Student: A tryptophan sits among the aliphatic side chains of this site on an Actinomycetes methylated-DNA--[protein]-cysteine S-methyltransferase. How does the starting nanobody meet it?

Target: MAQAIGADAERRGEHIYVAPARILAQTERELDEYFRGRRTDFEVPLDPDGTDFQLAVWDYLKTVPYGYTVTYGEISRMVGPGAPAQAVGQAVGHNKIAIIIPCHRVLGAGGKLTGYAGGLDRKRWLLDREEPKDIRSGRLF

Starting nanobody: EVQLVESGGGLVQAGESLRLSCAASGSILSRAIAGWYRQPPGKQREGVAAIYSNGSTLYAESVKGRFAISKANAKNTVYLQMNSLRPEDTAVYYCKVLLGLRDYWGQGTQVTVSS

Computed backbone of the complex, before any changes:
Amino acid sequence: MAQAIGADAERRGEHIYVAPARILAQTERELDEYFRGRRTDFEVPLDPDGTDFQLAVWDYLKTVPYGYTVTYGEISRMVGPGAPAQAVGQAVGHNKIAIIIPCHRVLGAGGKLTGYAGGLDRKRWLLDREEPKDIRSGRLF
Amino acid sequence: EVQLVESGGGLVQAGESLRLSCAASGSILSRAIAGWYRQPPGKQREGVAAIYSNGSTLYAESVKGRFAISKANAKNTVYLQMNSLRPEDTAVYYCKVLLGLRDYWGQGTQVTVSS
Repeated sequence: MAQAIGADAERRGEHIYVAPARILAQTERELDEYFRGRRTDFEVPLDPDGTDFQLAVWDYLKTVPYGYTVTYGEISRMVGPGAPAQAVGQAVGHNKIAIIIPCHRVLGAGGKLTGYAGGLDRKRWLLDREEPKDIRSGRLF
Repeated sequence: EVQLVESGGGLVQAGESLRLSCAASGSILSRAIAGWYRQPPGKQREGVAAIYSNGSTLYAESVKGRFAISKANAKNTVYLQMNSLRPEDTAVYYCKVLLGLRDYWGQGTQVTVSS
């Protein structure tokens, strides 16, 4: 969660240290609100490194709202011309900012619970608390 | 850095149409996810419509069949055609672009629909 912040937190200078501290505090506050059921969308800025393809997949994931899920096949269709499902799965698995980029909302064909870097128990736990209503649809809003 | 410039807002009567435009800097819309959001008076900002990099579109239920989002990649511009406008469509409308996990927002343009 603080992965984007932690990776960039080595610079000296008051603006650099103030900005990472504020981003860390915002991340902690927003995650606390999420786990308490008070927040469904995150406003904390994200800046993870990635290939153009990874960023496109993560951009799409960021549009999948709380209470919704998508399939790997849907991501493949939406990210651009003809992305293979295997490549999509690898990009989803490389997500370094779990929860805020909601890779836990991605399911296999027919809504099957598959693959998660934090383990399937953690993925199930996150999904159960979001109580998704439409497991085959993504929504920007 | 992506810059967004909105235009087309104004005052119209119920039942009329209005088209919003959002011009983006650079040649980015073929790769970006773009959308329109609105903030009605005294309410939270809500999504209206989205267009994905592959051209697929998505709409809030309240505007389906009345609004149409489109884009012209060659002009780097996103449009929102708003037909059959109602007083409840009154809001500040914002263009948003998501590219590389960064959100870029326009300044907002007021749309007011009188009965």

Tutor: Binder Leu101, in CDR3, nestles against that residue, target Trp58, and its neighbours Leu46, Pro48, Leu55, Lys62 and Ile101, while its backbone hydrogen-bonds to target Asp59. CDR2 lies against target Met78 and Leu140. Numbering runs sequentially along each chain, with no antibody scheme. All structures and outcomes here are computed, not measured. Each design modifies the template, meaning the best design so far.

Student: With L58D and L101Y, would you expect a stronger or weaker binder?

Tutor: Far weaker, by prediction. In the template, binder Leu58 rests on target Leu140 and binder Leu101 fills the tryptophan pocket. One becomes charged and the other bulkier, but no reliable pose emerges to show which matters.

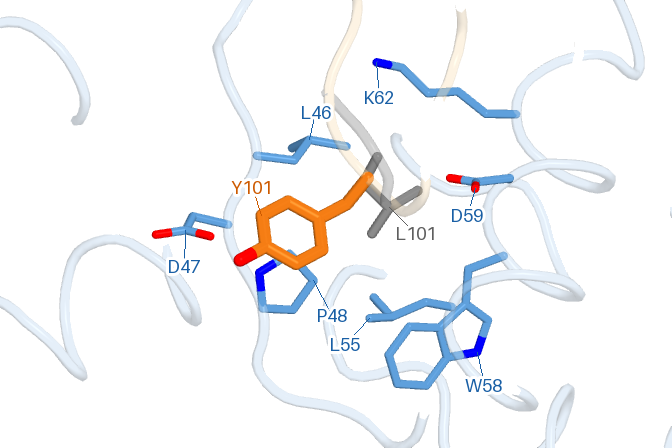
L101Y is overlaid on the template's pose near target Leu55, Trp58 and Asp59, with the old side chain gray, the new one orange and target residues blue. Only one of the repeated predictions is pictured each time, with dashes for its possible hydrogen bonds; the text goes by what most predictions agree on, which may be fewer bonds.

Student: Are A50M and L98H predicted to strengthen or weaken binding?

Tutor: They are predicted to weaken it greatly. Binder Ala50 normally touches target Leu140, and binder Leu98 lies against target Asp59 and Lys62. Methionine may crowd its spot, or histidine may pack poorly, but the variant's placement is uncertain.

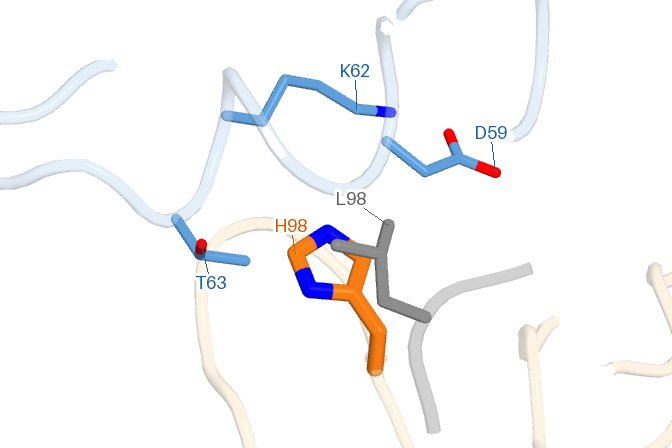
L98H is shown with target Asp59, Lys62 and Thr63.

Student: Should S53P with G100R be considered a gain-of-binding design?

Tutor: Yes, it gains predicted binding and becomes the template. Binder Arg100 keeps glycine's backbone hydrogen bond to target Asp59, and adds a salt bridge to target Asp52 and packing against Leu55. Binder residue 53 only grazes target Met78 and Val79 either way. Arginine's long, positively charged side chain is the likelier cause, though the mutations aren't separated.

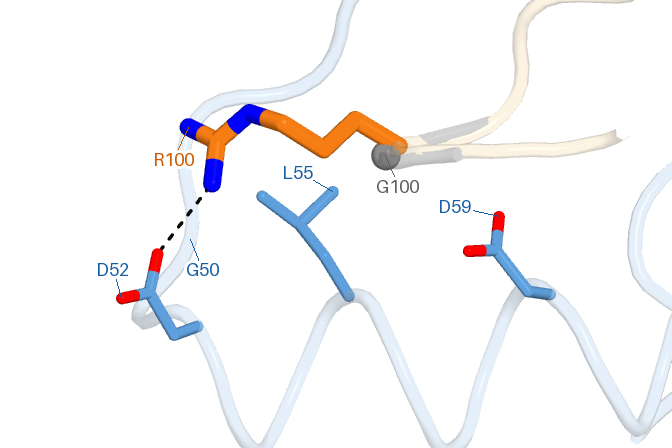
G100R is shown with target Asp52, Leu55 and Asp59.

Student: How do Y59R and L101Y alter recognition of the target?

Tutor: Predicted recognition worsens sharply. Binder residue 59 loses its faint touch on target Leu140. Binder Tyr101 stays in the pocket but loses target Leu55, suggesting a poorer fit despite a new backbone hydrogen bond to target Lys62, which also gains a salt bridge from binder Asp103.

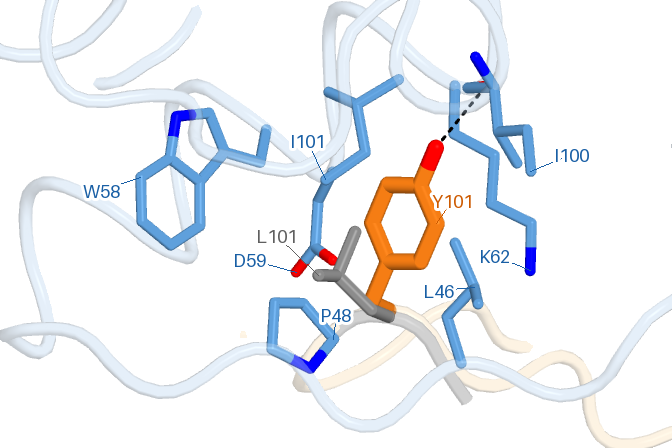
L101Y is shown with target Trp58, Asp59 and Lys62.

Student: Would N54F with L101P make a stronger or weaker binder?

Tutor: A far weaker one is predicted. Binder residue 54 trades hydrogen bonds to the backbone of target Arg77 and Met78 for packing on Val79 and Gly80. Binder Pro101 leaves the pocket for target Pro45, and binder Arg100 loses its salt bridge. Proline has no backbone NH to offer target Asp59, which plausibly contributes.

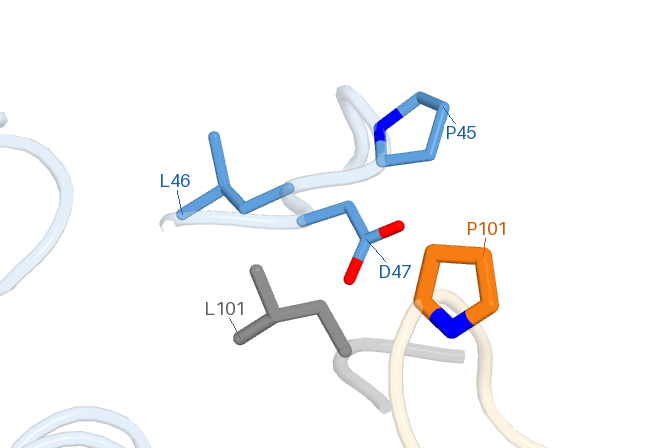
L101P is shown near target Pro45, Leu46 and Asp47, with the old binder overlaid on the new pose.

Student: Are A34P and L101F expected to strengthen or weaken binding?

Tutor: They are expected to weaken it greatly. Binder Phe101 loses target Leu46 and Leu55. Binder residue 34 stops brushing target Phe141, while binder Ile33 and Tyr37 lose the template's contacts with the target's tail, Leu140 and Phe141. Both regions may contribute.

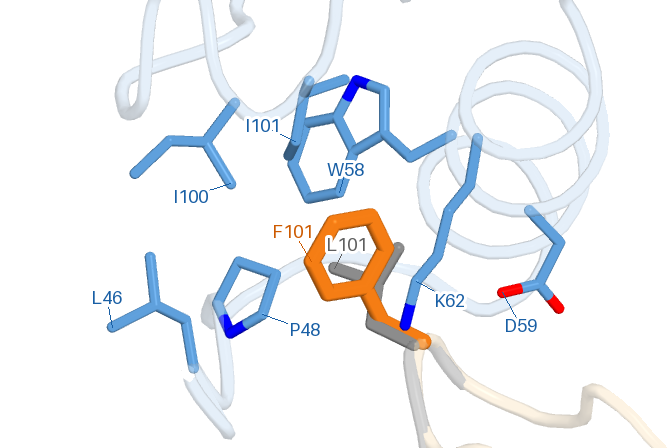
L101F is shown with target Leu46, Pro48 and Trp58.

Student: Does L98R with R100H count as a gain of binding?

Tutor: No, it loses heavily in predicted binding. In the template, binder Leu98 contacts target Asp59 and Phe141, and binder Arg100 pairs with target Asp52. Histidine, shorter and mostly neutral, would probably lose that pairing, but there is no dependable pose to check.

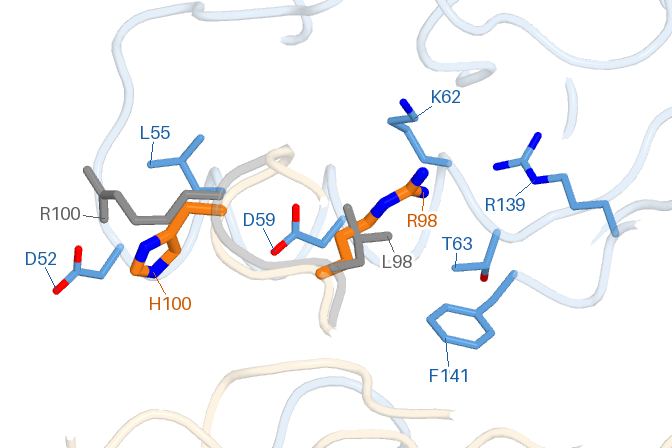
L98R and R100H are overlaid on the template's pose near target Asp52, Asp59 and Phe141.

Student: What do N54D and L101I do to recognition?

Tutor: Modelled recognition becomes much worse. Binder Asp54 still touches target Met78 but lacks asparagine's hydrogen bonds. Binder Ile101 keeps most pocket contacts yet misses target Leu55, so side-chain branching may matter as well as hydrophobicity.

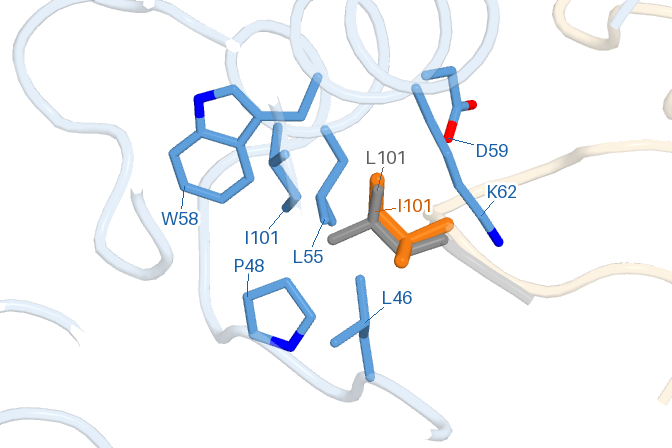
L101I is shown with target Leu55, Trp58 and Lys62.

Student: With G35E and L98F, would you call the binder stronger or weaker?

Tutor: Far weaker, as computed. Binder Gly35 skims target Phe141, which binder Leu98 also contacts. Enlarging both could crowd that ring, although the complex is too uncertain to confirm it.

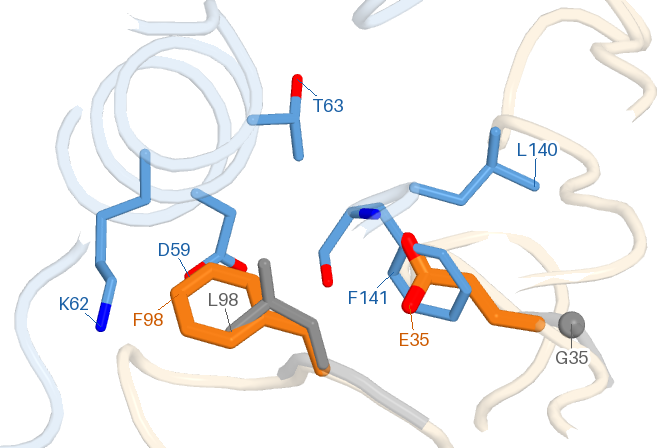
L98F and G35E are overlaid on the template's pose near target Asp59, Leu140 and Phe141.

Student: Do Y52F and L98F strengthen or weaken predicted binding?

Tutor: They are predicted to weaken it substantially. Binder Phe52 still meets target Tyr60 and Met78, and binder Phe98 keeps leucine's partners while adding target Lys62, so local contacts explain little. Elsewhere, binder Gly47 loses its backbone hydrogen bond with target Gly138, and binder Leu101 loses target Leu55, perhaps reflecting a shifted fit.

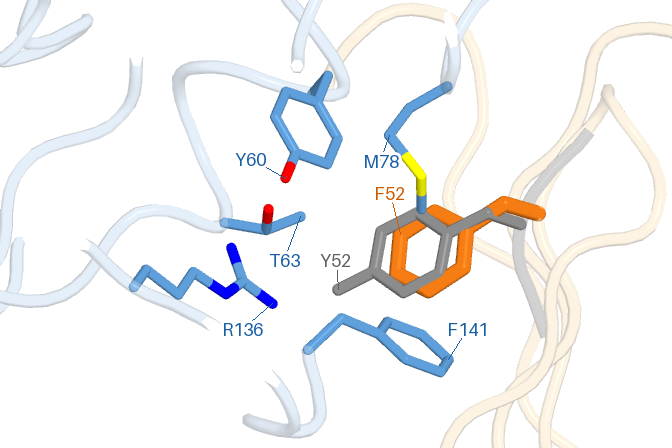
Y52F is shown with target Tyr60, Thr63 and Met78.

Student: Is L98Y with R102S a gain-of-binding design?

Tutor: No, a large loss is predicted, with no trustworthy pose. Binder Arg102 hardly reaches target Leu46 in the template, so suspicion falls more on the bulky tyrosine replacing leucine beside target Asp59 and Phe141.

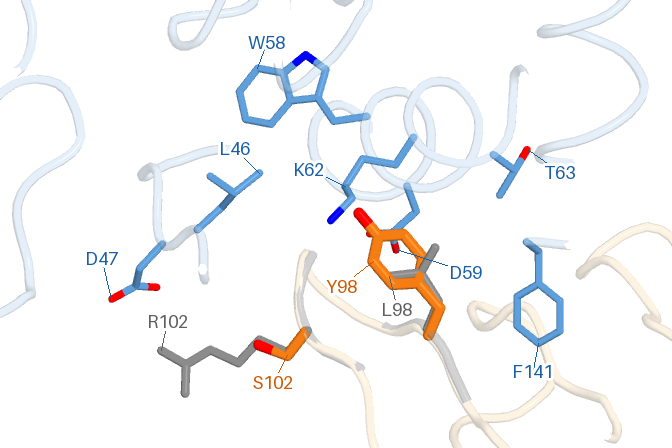
L98Y and R102S are overlaid on the template's pose near target Leu46, Asp59 and Phe141.

Student: How do S56R and L58D change recognition?

Tutor: Predicted recognition worsens. Binder Arg56 contacts target Met78 as serine does, while binder Asp58 retains only a trace of leucine's contact with target Leu140. Either new charge might be unwelcome beside these nonpolar residues.

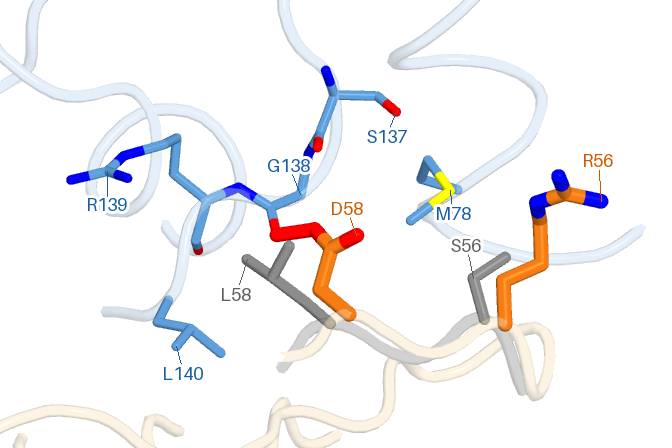
L58D and S56R are shown with target Met78, Arg139 and Leu140.

Student: Would Y52K with L98I bind more strongly or more weakly?

Tutor: Much more weakly, by prediction. The binder gives up an aromatic ring against target Tyr60 and Met78, and changes its branching beside target Asp59 and Phe141. Either could spoil packing, but no pose is secure enough to tell.

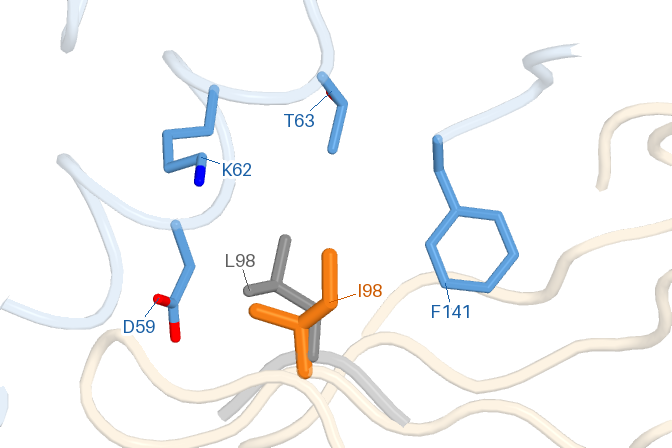
L98I is overlaid on the template's pose near target Asp59, Lys62 and Phe141.

Student: Are P53S and L101Y predicted to strengthen or weaken binding?

Tutor: They are predicted to weaken it. Binder Ser53 gains a hydrogen bond to the backbone of target Met78, and binder Tyr101 gains bonds to target Ile100 and Lys62. Yet tyrosine again misses target Leu55, suggesting that extra hydrogen bonds don't make up for leucine's fit.

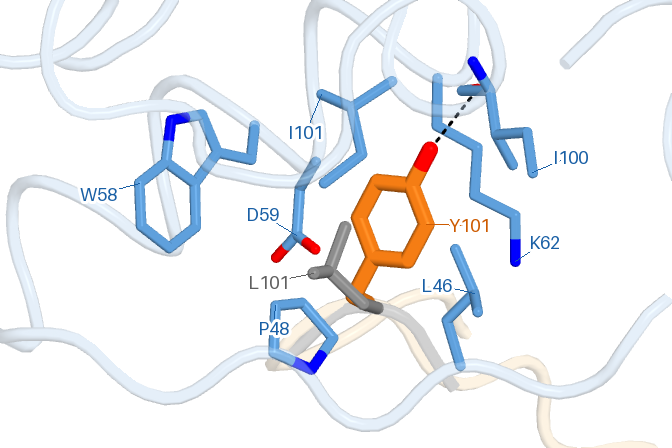
L101Y is shown with target Trp58, Lys62 and Ile100.

Student: Should S56M with R102Y be considered a gain of binding?

Tutor: No, predicted binding drops steeply. As before, binder residue 56 lies on target Met78 and binder residue 102 grazes target Leu46. Binder Leu101 even adds a backbone hydrogen bond to target Lys62. The contacts don't explain this result.

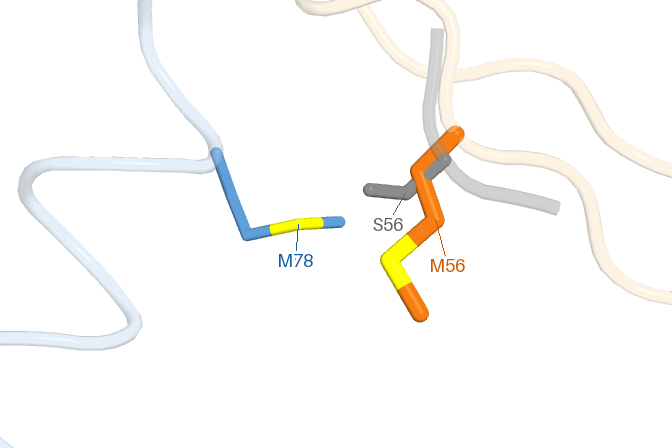
S56M is shown with target Met78.

Student: How do N54G and L58K alter recognition?

Tutor: Predicted recognition improves, making this the template. Binder Gly54 gives up target Arg77 but keeps the backbone hydrogen bond with target Met78. Binder Lys58 only brushes target Met78 and Leu140, while binder Ala50 now packs against Leu140. Glycine may ease the CDR2 turn, and lysine may suit position 58 better than aspartate, but neither mutation is isolated.

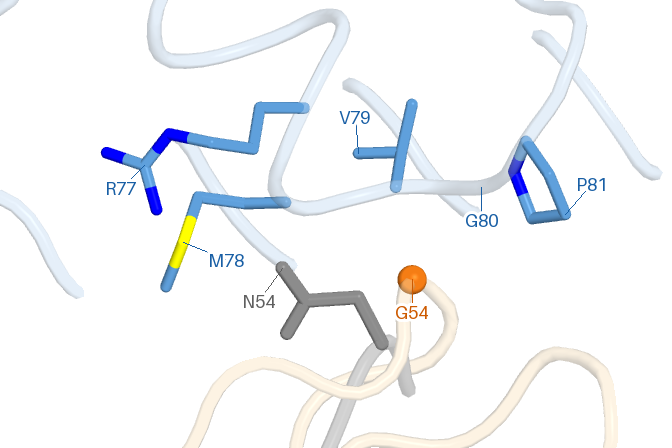
N54G is shown with target Arg77, Met78 and Val79.

Student: Which design is best overall?

Tutor: That one, carrying S53P, N54G, L58K and G100R. It is predicted to bind far better than the start, with a confidently modelled interface.

Final nanobody: EVQLVESGGGLVQAGESLRLSCAASGSILSRAIAGWYRQPPGKQREGVAAIYPGGSTKYAESVKGRFAISKANAKNTVYLQMNSLRPEDTAVYYCKVLLRLRDYWGQGTQVTVSS

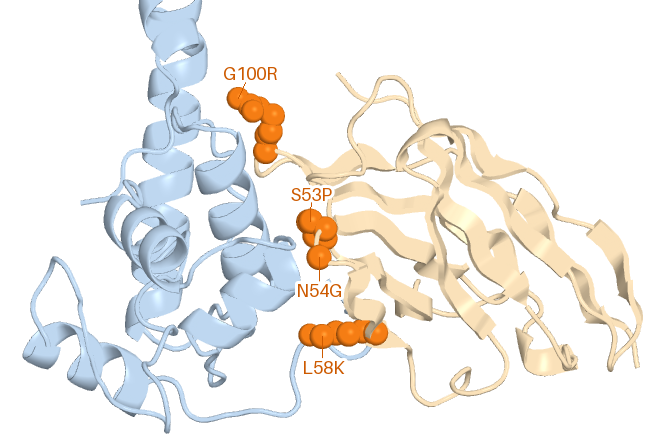
The final complex shows the target in pale blue and the binder in pale orange, with side chains that differ from the start as orange spheres.

Student: What does this target want from a binder?

Tutor: The predictions favor leucine at binder position 101, reaching target Leu55 and Trp58, and arginine at 100, pairing with target Asp52. Both backbones hydrogen-bond to target Asp59. Binder Leu98, Ile33, Tyr37, Ala50 and Lys96 surround the target's terminal Phe141. Around target Met78, the favored CDR2 combines aromatic Tyr52 with compact Pro53, Gly54 and Ser56, plus Lys58.

They argue against rings or isoleucine at binder positions 98 and 101, arginine at 98, long side chains at 56, and aspartate at 58. Because the mutations come in pairs, the firmest lesson is the repeated one: every design replacing binder Leu98 or Leu101 is predicted to bind worse, even when it adds polar contacts.